# Substitutions in a minibinder against a lactose/cellobiose-specific IIA subunit

The target is the lactose/cellobiose-specific IIA subunit of a phosphotransferase system (PTS) from Erysipelotrichaceae.

Target sequence: MIIANAGDGKSSCMEALDYAEAGDWEAARQALAVADEAIVKAHEIHTKLLVEEARDPAALPMTMMLIHASNHLTAAEVSREFAERLLKMQVQKNGEEVK

Starting binder, 94 residues: SEDDLEELAERFESLLARMAAIPDEELREALLQLVRKQMSVFAYNARRLARHGQGSASFFKAFMRSVEEALADLESLFARLARADDDDDDDHHH

This is the structural model for those sequences.
């Protein structure tokens, strides 16, 4: 659940940058929005699991699953922020519709 | 394996060195902060893994795979930064 949604978010970030390289800024923004939606879903699931871990912090399988999930979730969040900054840079440099 | 861990560490160091050479200071610092955040999460989770002792070998392997995947994602994003051309600002001409 978390890992799948984080993976979808990362893939949509890469797709957004592909669209930006092709000059399709609207498709790029839409793909980044899809990434945001996937990451929000992963965050919601992660928060629920953190609450469950707090109830039973000695449960090794839950702790190990949360460790894996947080690695993937953070990677998706970092990828999205990275992609957003790259998209803004490319839009500024290429001058959508100005030319 | 220990060789795999060392290889991941070398790849992170190489990525950080390449990012430190980004000329735009604001972009450089923002992107370096993102990579440092990710490394901090990895370090925190590694300590949690060690504190709970060895889980199964499969959990450790999955942890290392998630670190490698995150690094590969960052390497891909940086490659796109390099491909974002020589930029179109006045600092560069063709």
């Amino acid at each position: 659940m978390i890992i799948a949604n984080a993976g979808d978010g990362k893939s949509s970030c890469m797709e957004a940058l592909d669209y930006a390289e092709a000059g399709d800024w609207e498709a790029a923004r839409q793909a980044l929005a899809v990434a945001d939606e996937a990451i929000v879903k992963a965050h919601e699931i992660h928060t629920k699991l953190l609450v469950e871990e707090a109830r039973d912090p000695a449960a090794l399988p839950m702790t190990m699953m949360l460790i894996h999930a947080s690695n993937h979730l953070t990677a998706a969040e970092v990828s999205r922020e990275f992609a957003e900054r790259l998209l803004k840079m490319q839009v500024q440099k290429n001058g959508e519709e100005v030319k | 394996s220990e060789d795999d861990l060392e290889e991941l560490a070398e790849r992170f160091e190489s990525l950080l060195a390449r990012m430190a050479a980004i000329p735009d200071e604001e972009l450089r610092e923002a992107l370096l902060q993102l990579v440092r955040k990710q490394m901090s999460v990895f370090a925190y989770n590694a300590r949690r893994l060690a504190r709970h002792g060895q889980g199964s070998a499969s959990f450790f392997k999955a942890f290392m795979r998630s670190v490698e995947e995150a690094l590969a994602d960052l390497e891909s994003l940086f490659a796109r930064l390099a491909r974002a051309d020589d930029d179109d600002d006045d600092d560069h001409h063709h």

The site is helical and is engaged mainly by binder helices 2 and 3. Target M64 and I67 form a hydrophobic patch next to the polar H68, S70, N71 and T74. Farther along, the target presents nonpolar M14, L17, F82 and L86, together with charged K10, D18 and E21.

All structures and binding outcomes here are computed predictions, not measurements. Each mutant is built on and compared with the incumbent, the best design so far. Substitutions always refer to the binder.

## 1. R80→N

In helix 3, binder R80 lies against target L17 and forms salt bridges with D18 and E21. The mutant carrying R80→N is predicted to be a far looser binder than the starting design, which is retained. No reliable bound arrangement emerges. Asparagine is short and neutral, so it probably cannot replace arginine's reach or its attraction to the acidic residues.

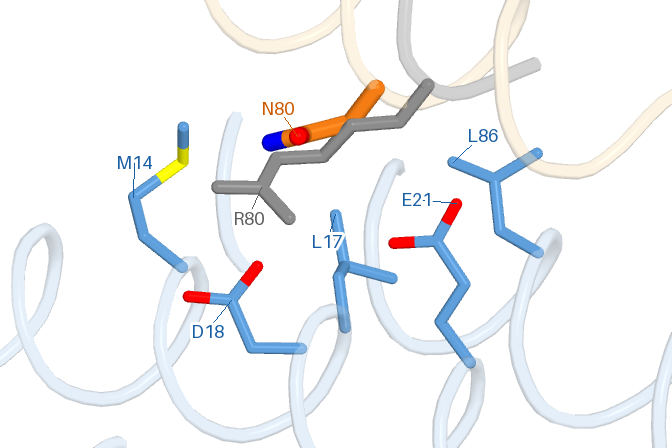
R80→N near target L17, D18 and E21, with the old side chain in gray, the new one in orange and target residues in blue. The close-ups each come from a single predicted structure, whose polar contacts are dashed; only those that persist from model to model count as bonds in the text.

## 2. F42→L

Binder F42, in helix 2, rests against target N71. The computed verdict on F42→L is essentially unchanged binding, and the incumbent stays. Leucine keeps the contact, although binder L74 leaves target F82. The aromatic ring appears dispensable in this background.

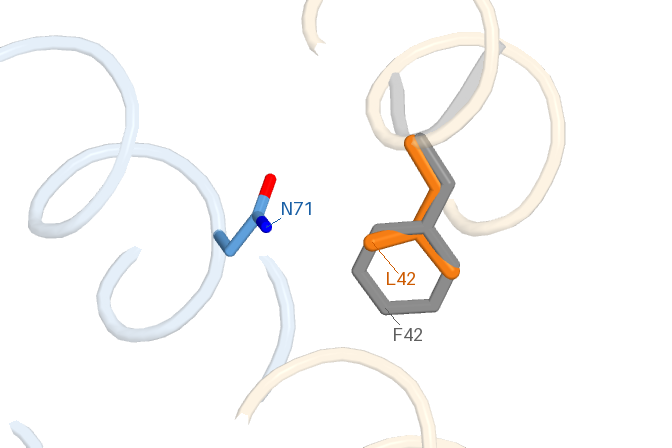
F42→L beside target N71.

## 3. Q38→W + A84→N

Binder Q38 in helix 2 contacts target A75, and A84 in helix 3 contacts target Q90. This mutant's affinity is estimated to be far lower than the incumbent's, and it is dropped.

The tryptophan lies on target T74 and V78, the asparagine only grazes Q90, and binder N45 loses its hydrogen bond to target S70. The bulky indole may disturb the nearby polar contacts, but neither substitution is tested alone.

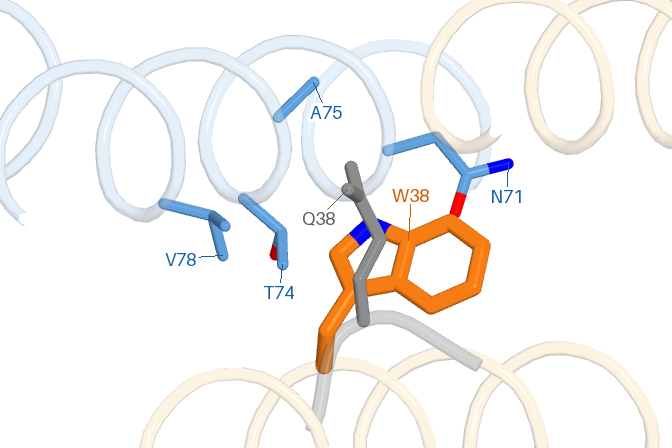
Q38→W with target N71, T74, A75 and V78.

## 4. D88→Q

Late in helix 3, binder D88 leans on target K93. For the D88→Q mutant, the predicted strength of binding stays about level, so aspartate remains. Glutamine also meets K93, while binder Q38 gains target V78 and binder A84 loses target Q90. The negative charge seems to contribute little.

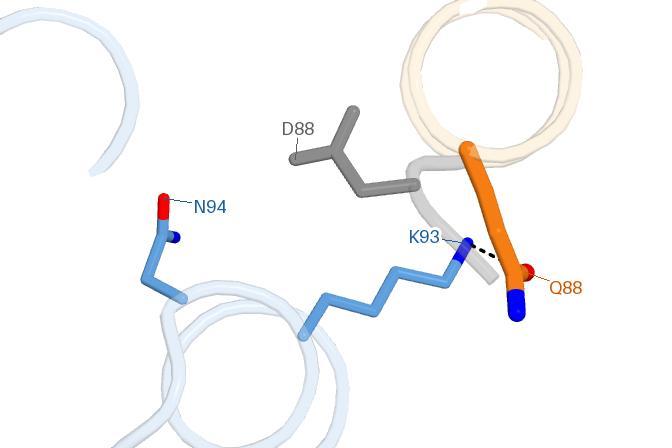
D88→Q beside target K93 and N94.

## 5. Q38→T + R80→Y

Binder Q38 touches target A75, while R80 engages target L17, D18 and E21. Q38→T + R80→Y greatly weakens predicted binding and is discarded. The binder cannot be placed with confidence. Tyrosine, like asparagine, lacks the charge for salt bridges, which could explain the result, though threonine may also contribute.

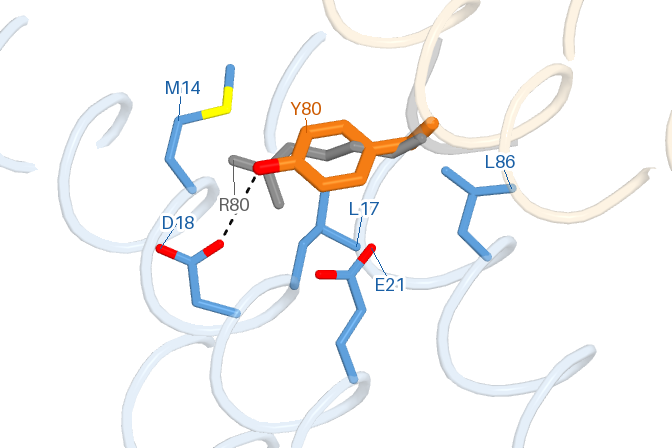
R80→Y with target M14, L17, D18 and E21.

## 6. M19→I + R48→D

Binder M19 reaches from helix 1 to target F82, and R48 in helix 2 contacts target I67 and forms a salt bridge with E53. Once both substitutions are introduced, the modelled interaction weakens, and neither is kept.

Isoleucine makes no lasting target contact, and aspartate retains I67 without the salt bridge. Binder F63 also loses target N71. Repulsion from target E53 and reduced packing on F82 are both plausible causes.

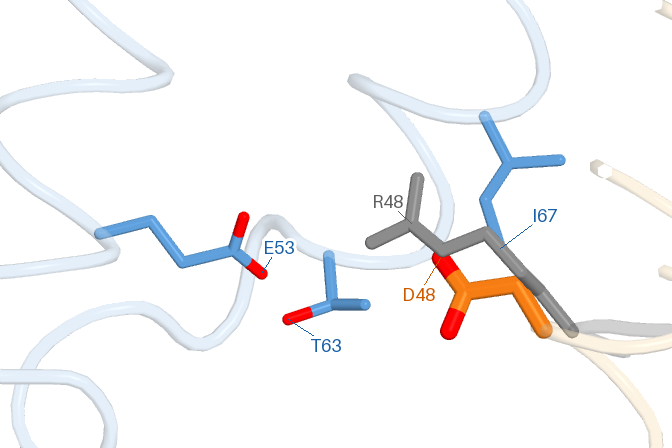
R48→D with target E53, T63 and I67.

## 7. F59→H + A82→L

In helix 3, binder F59 covers target M64 and H68, and its backbone hydrogen bonds to H68. Binder A82, in the same helix, has no stable target contact. With F59→H + A82→L, the design is predicted to be a tighter binder, and it becomes the incumbent.

Histidine keeps only the M64 contact, leucine stays off the interface, and binder L34 loses target F82. These contacts do not explain the gain, and neither substitution can be credited separately.

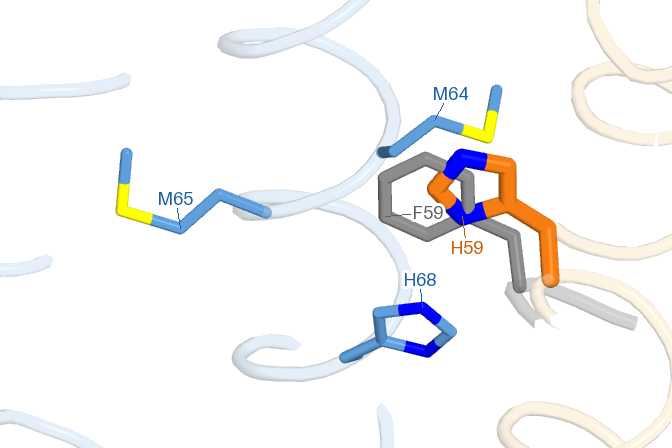
F59→H with target M64, M65 and H68.

## 8. N45→R

Binder N45, in helix 2, sits against target I67 and hydrogen bonds to S70 and N71. The computed verdict on N45→R is improved binding, so it joins H59 and L82 in the incumbent.

Arginine lies along target I67 and S70 and hydrogen bonds to N71, T74 and the backbone of S70. Binder F42, L49 and A62 gain contacts with target T74, I67 and H68, respectively, while binder Q38 and V41 give up some packing. A long side chain tipped with hydrogen bond donors probably suits this stretch of oxygen acceptors.

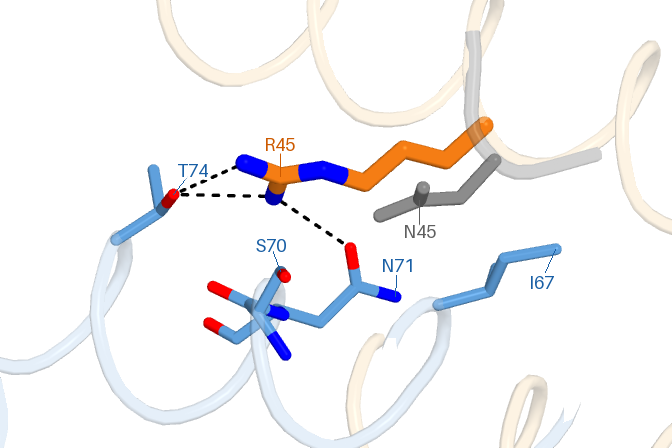
N45→R with target I67, S70, N71 and T74.

## 9. R45→V

Binder R45 now spans target I67, S70, N71 and T74. The R45→V mutant's affinity is estimated to be far below the incumbent's, and arginine stays.

Valine touches target T63 and I67, and the binder shifts, forming salt bridges from its D24 to target R85 and its K37 to target E77. These apparently cannot make up for the hydrogen bonds that a short, nonpolar side chain forfeits.

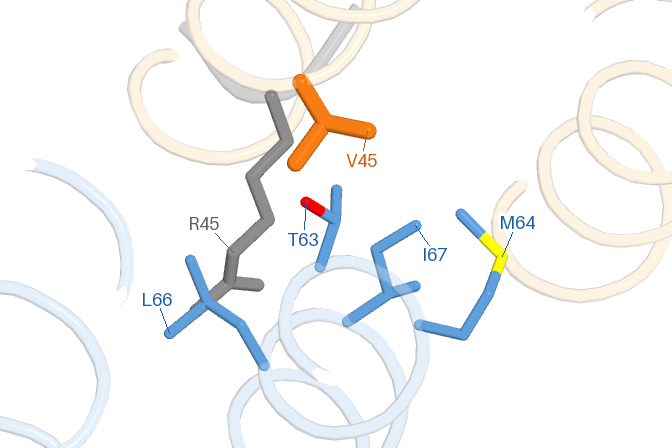
R45→V near target T63, M64 and I67, with the old binder superimposed on the new pose.

## 10. L34→Y + D88→E

Binder L34, in helix 2, contacts target V78 and E81, whereas D88 no longer has a consistent target partner. For this mutant, the predicted strength of binding shrinks sharply, and it is rejected. No dependable complex is obtained. Since position 88 tolerates glutamine, crowding by the larger tyrosine is the likelier cause, although it is not isolated.

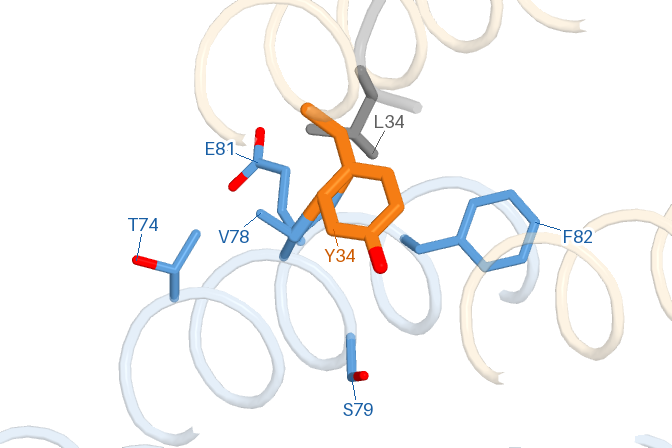
L34→Y with target V78, E81 and F82.

## 11. D73→F

Binder D73, in helix 3, forms a salt bridge with target K10. D73→F severely weakens predicted binding and is not carried forward. The ring settles against target K10 and M14, while binder R48 and L49 lose target I67 and binder F42 loses target T74. Nonpolar contact here seems a poor exchange for the charge pair, and may unsettle helix 2.

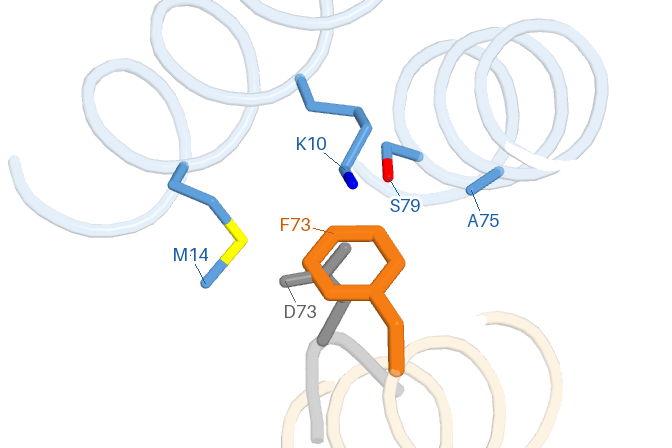
D73→F with target K10, M14, A75 and S79.

## 12. E69→F + L77→F

In helix 3, binder E69 only brushes target K10 and H72, while L77 nestles among target M14, S79 and F82. Once the phenylalanines are introduced, the modelled interaction weakens greatly, and the incumbent stands.

Binder F69 hardly reaches target H72, and F77 adds target L17 to leucine's partners. The ring may be too large for this space despite the added contact, though an effect from position 69 cannot be excluded.

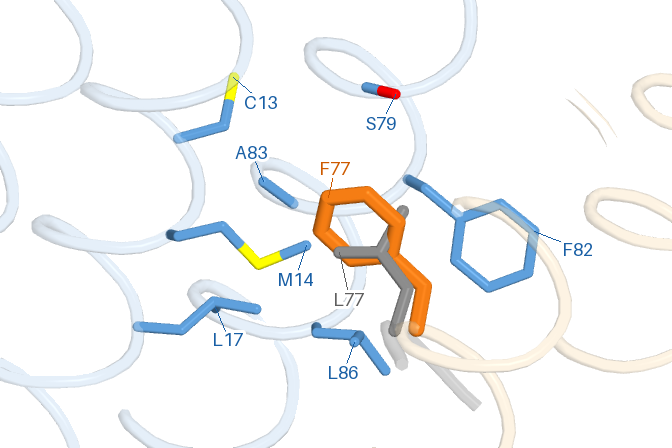
L77→F with target M14, L17, S79 and F82.

## 13. R45→E

Binder R45 hydrogen bonds to target N71, T74 and the S70 backbone. With R45→E, the design is expected to be a far looser binder than the incumbent, and it is set aside.

Glutamate contacts target I67 and H68 and hydrogen bonds to H68 and N71, leaving S70 and T74. Its carboxylate accepts hydrogen bonds where arginine donates them, which suggests that polarity alone is insufficient.

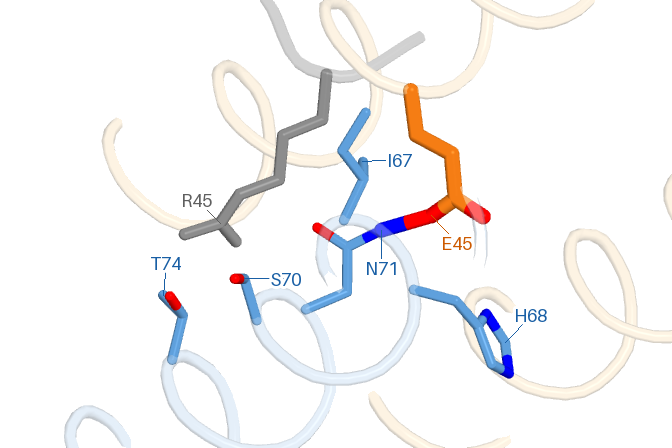
R45→E with target H68, S70, N71 and T74.

## 14. L49→M + L77→Q

Binder L49, in helix 2, covers target M64 and I67, and L77 meets target M14, S79 and F82. The computed verdict on this pair is reduced binding, so both leucines remain.

Each new residue preserves those partners, and glutamine adds target L17 and a hydrogen bond to the S79 backbone. Burying an amide among largely hydrophobic residues may cost more than that bond returns, but methionine's share is unknown.

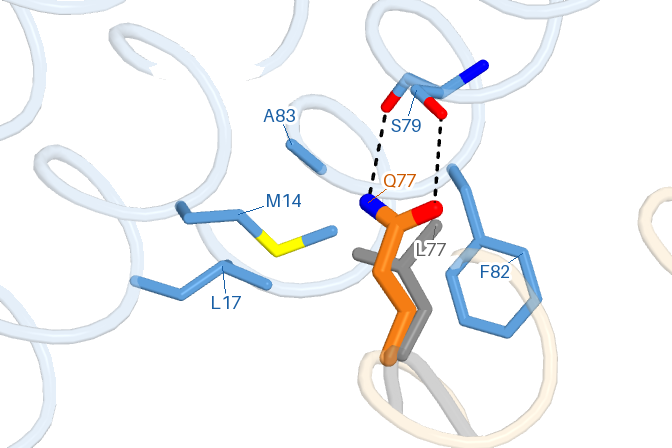
L77→Q with target M14, L17, S79 and F82.

## 15. D88→L

Binder D88 has no persistent target contact in the incumbent. The D88→L mutant's affinity is estimated to be close to the incumbent's, and it is not adopted. Leucine likewise finds no partner, consistent with a peripheral position whose chemistry matters little.

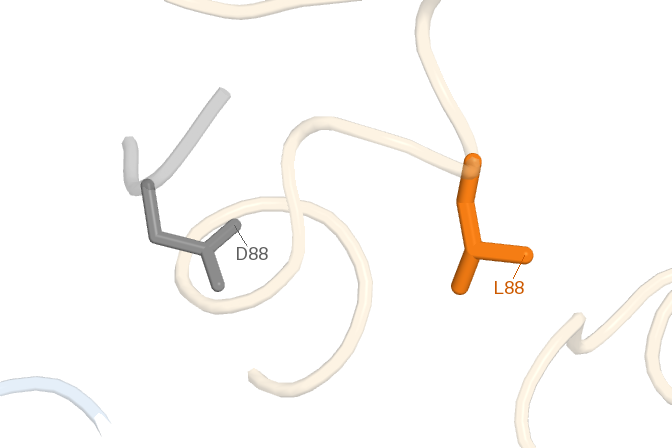
D88→L, with the old binder superimposed on the new pose and no target residue near enough to draw.

## 16. L27→F + E69→L

Binder L27, in helix 2, rests on target R85, and E69 skims target K10 and H72. For this mutant, the predicted strength of binding holds roughly steady, leaving the incumbent in place.

Phenylalanine keeps R85 and adds target M89, which binder L81 also reaches, while L69 remains marginal. Extra packing at this edge appears to offer little, unless the substitutions offset each other.

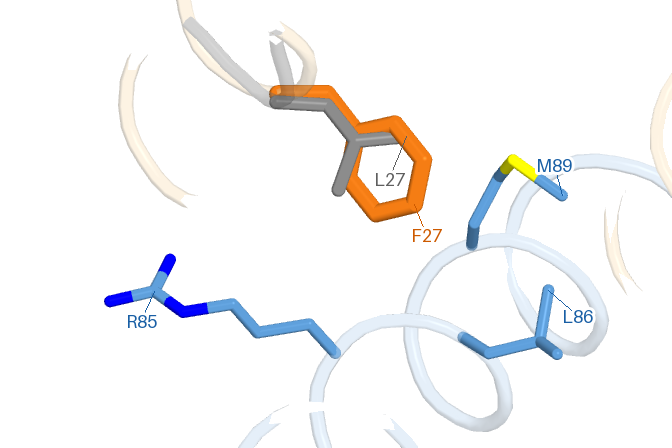
L27→F with target R85, L86 and M89.

## The final design and what the predictions favor

The best design carries N45→R + F59→H + A82→L. It is predicted to bind far better than the start, with a confidently modelled interface.

Final sequence: SEDDLEELAERFESLLARMAAIPDEELREALLQLVRKQMSVFAYRARRLARHGQGSASHFKAFMRSVEEALADLESLFARLLRADDDDDDDHHH

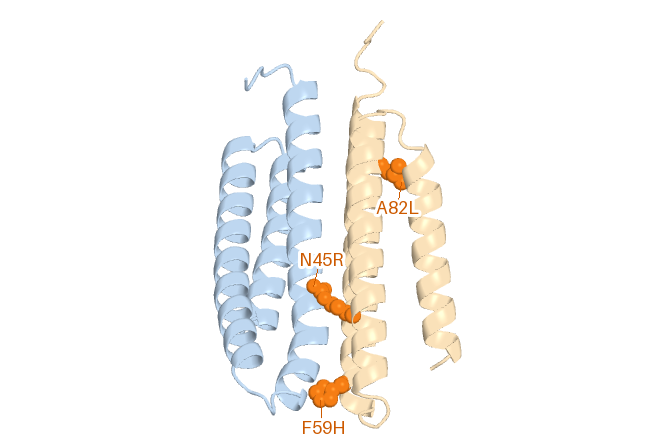
The final complex, with the target in pale blue, the binder in pale orange and side chains that differ from the start as orange spheres.

The predictions favor a long hydrogen bond donor at binder position 45, facing target S70, N71 and T74. Arginine outperforms asparagine there, and valine and glutamate fall far short of arginine. They also favor complementary charges on helix 3, with binder R80 opposite target D18 and E21, and binder D73 opposite target K10. Single substitutions support all of these preferences.

Paired substitutions suggest, less firmly, medium-sized hydrophobic side chains at binder L34, against target V78, and binder L77, against target M14 and F82. Binder L49 and F63 cover the patch around target I67. H59 and L82 are favored together in the binder for unexplained reasons, while positions 27, 42, 69 and 88 each tolerate some change.

The predictions argue most clearly against removing the charges at binder positions 73 and 80 or replacing the arginine at 45. More tentatively, they disfavor aromatic bulk at 34, 38 and 77 and a polar side chain at 77, even where the replacement touches more of the target.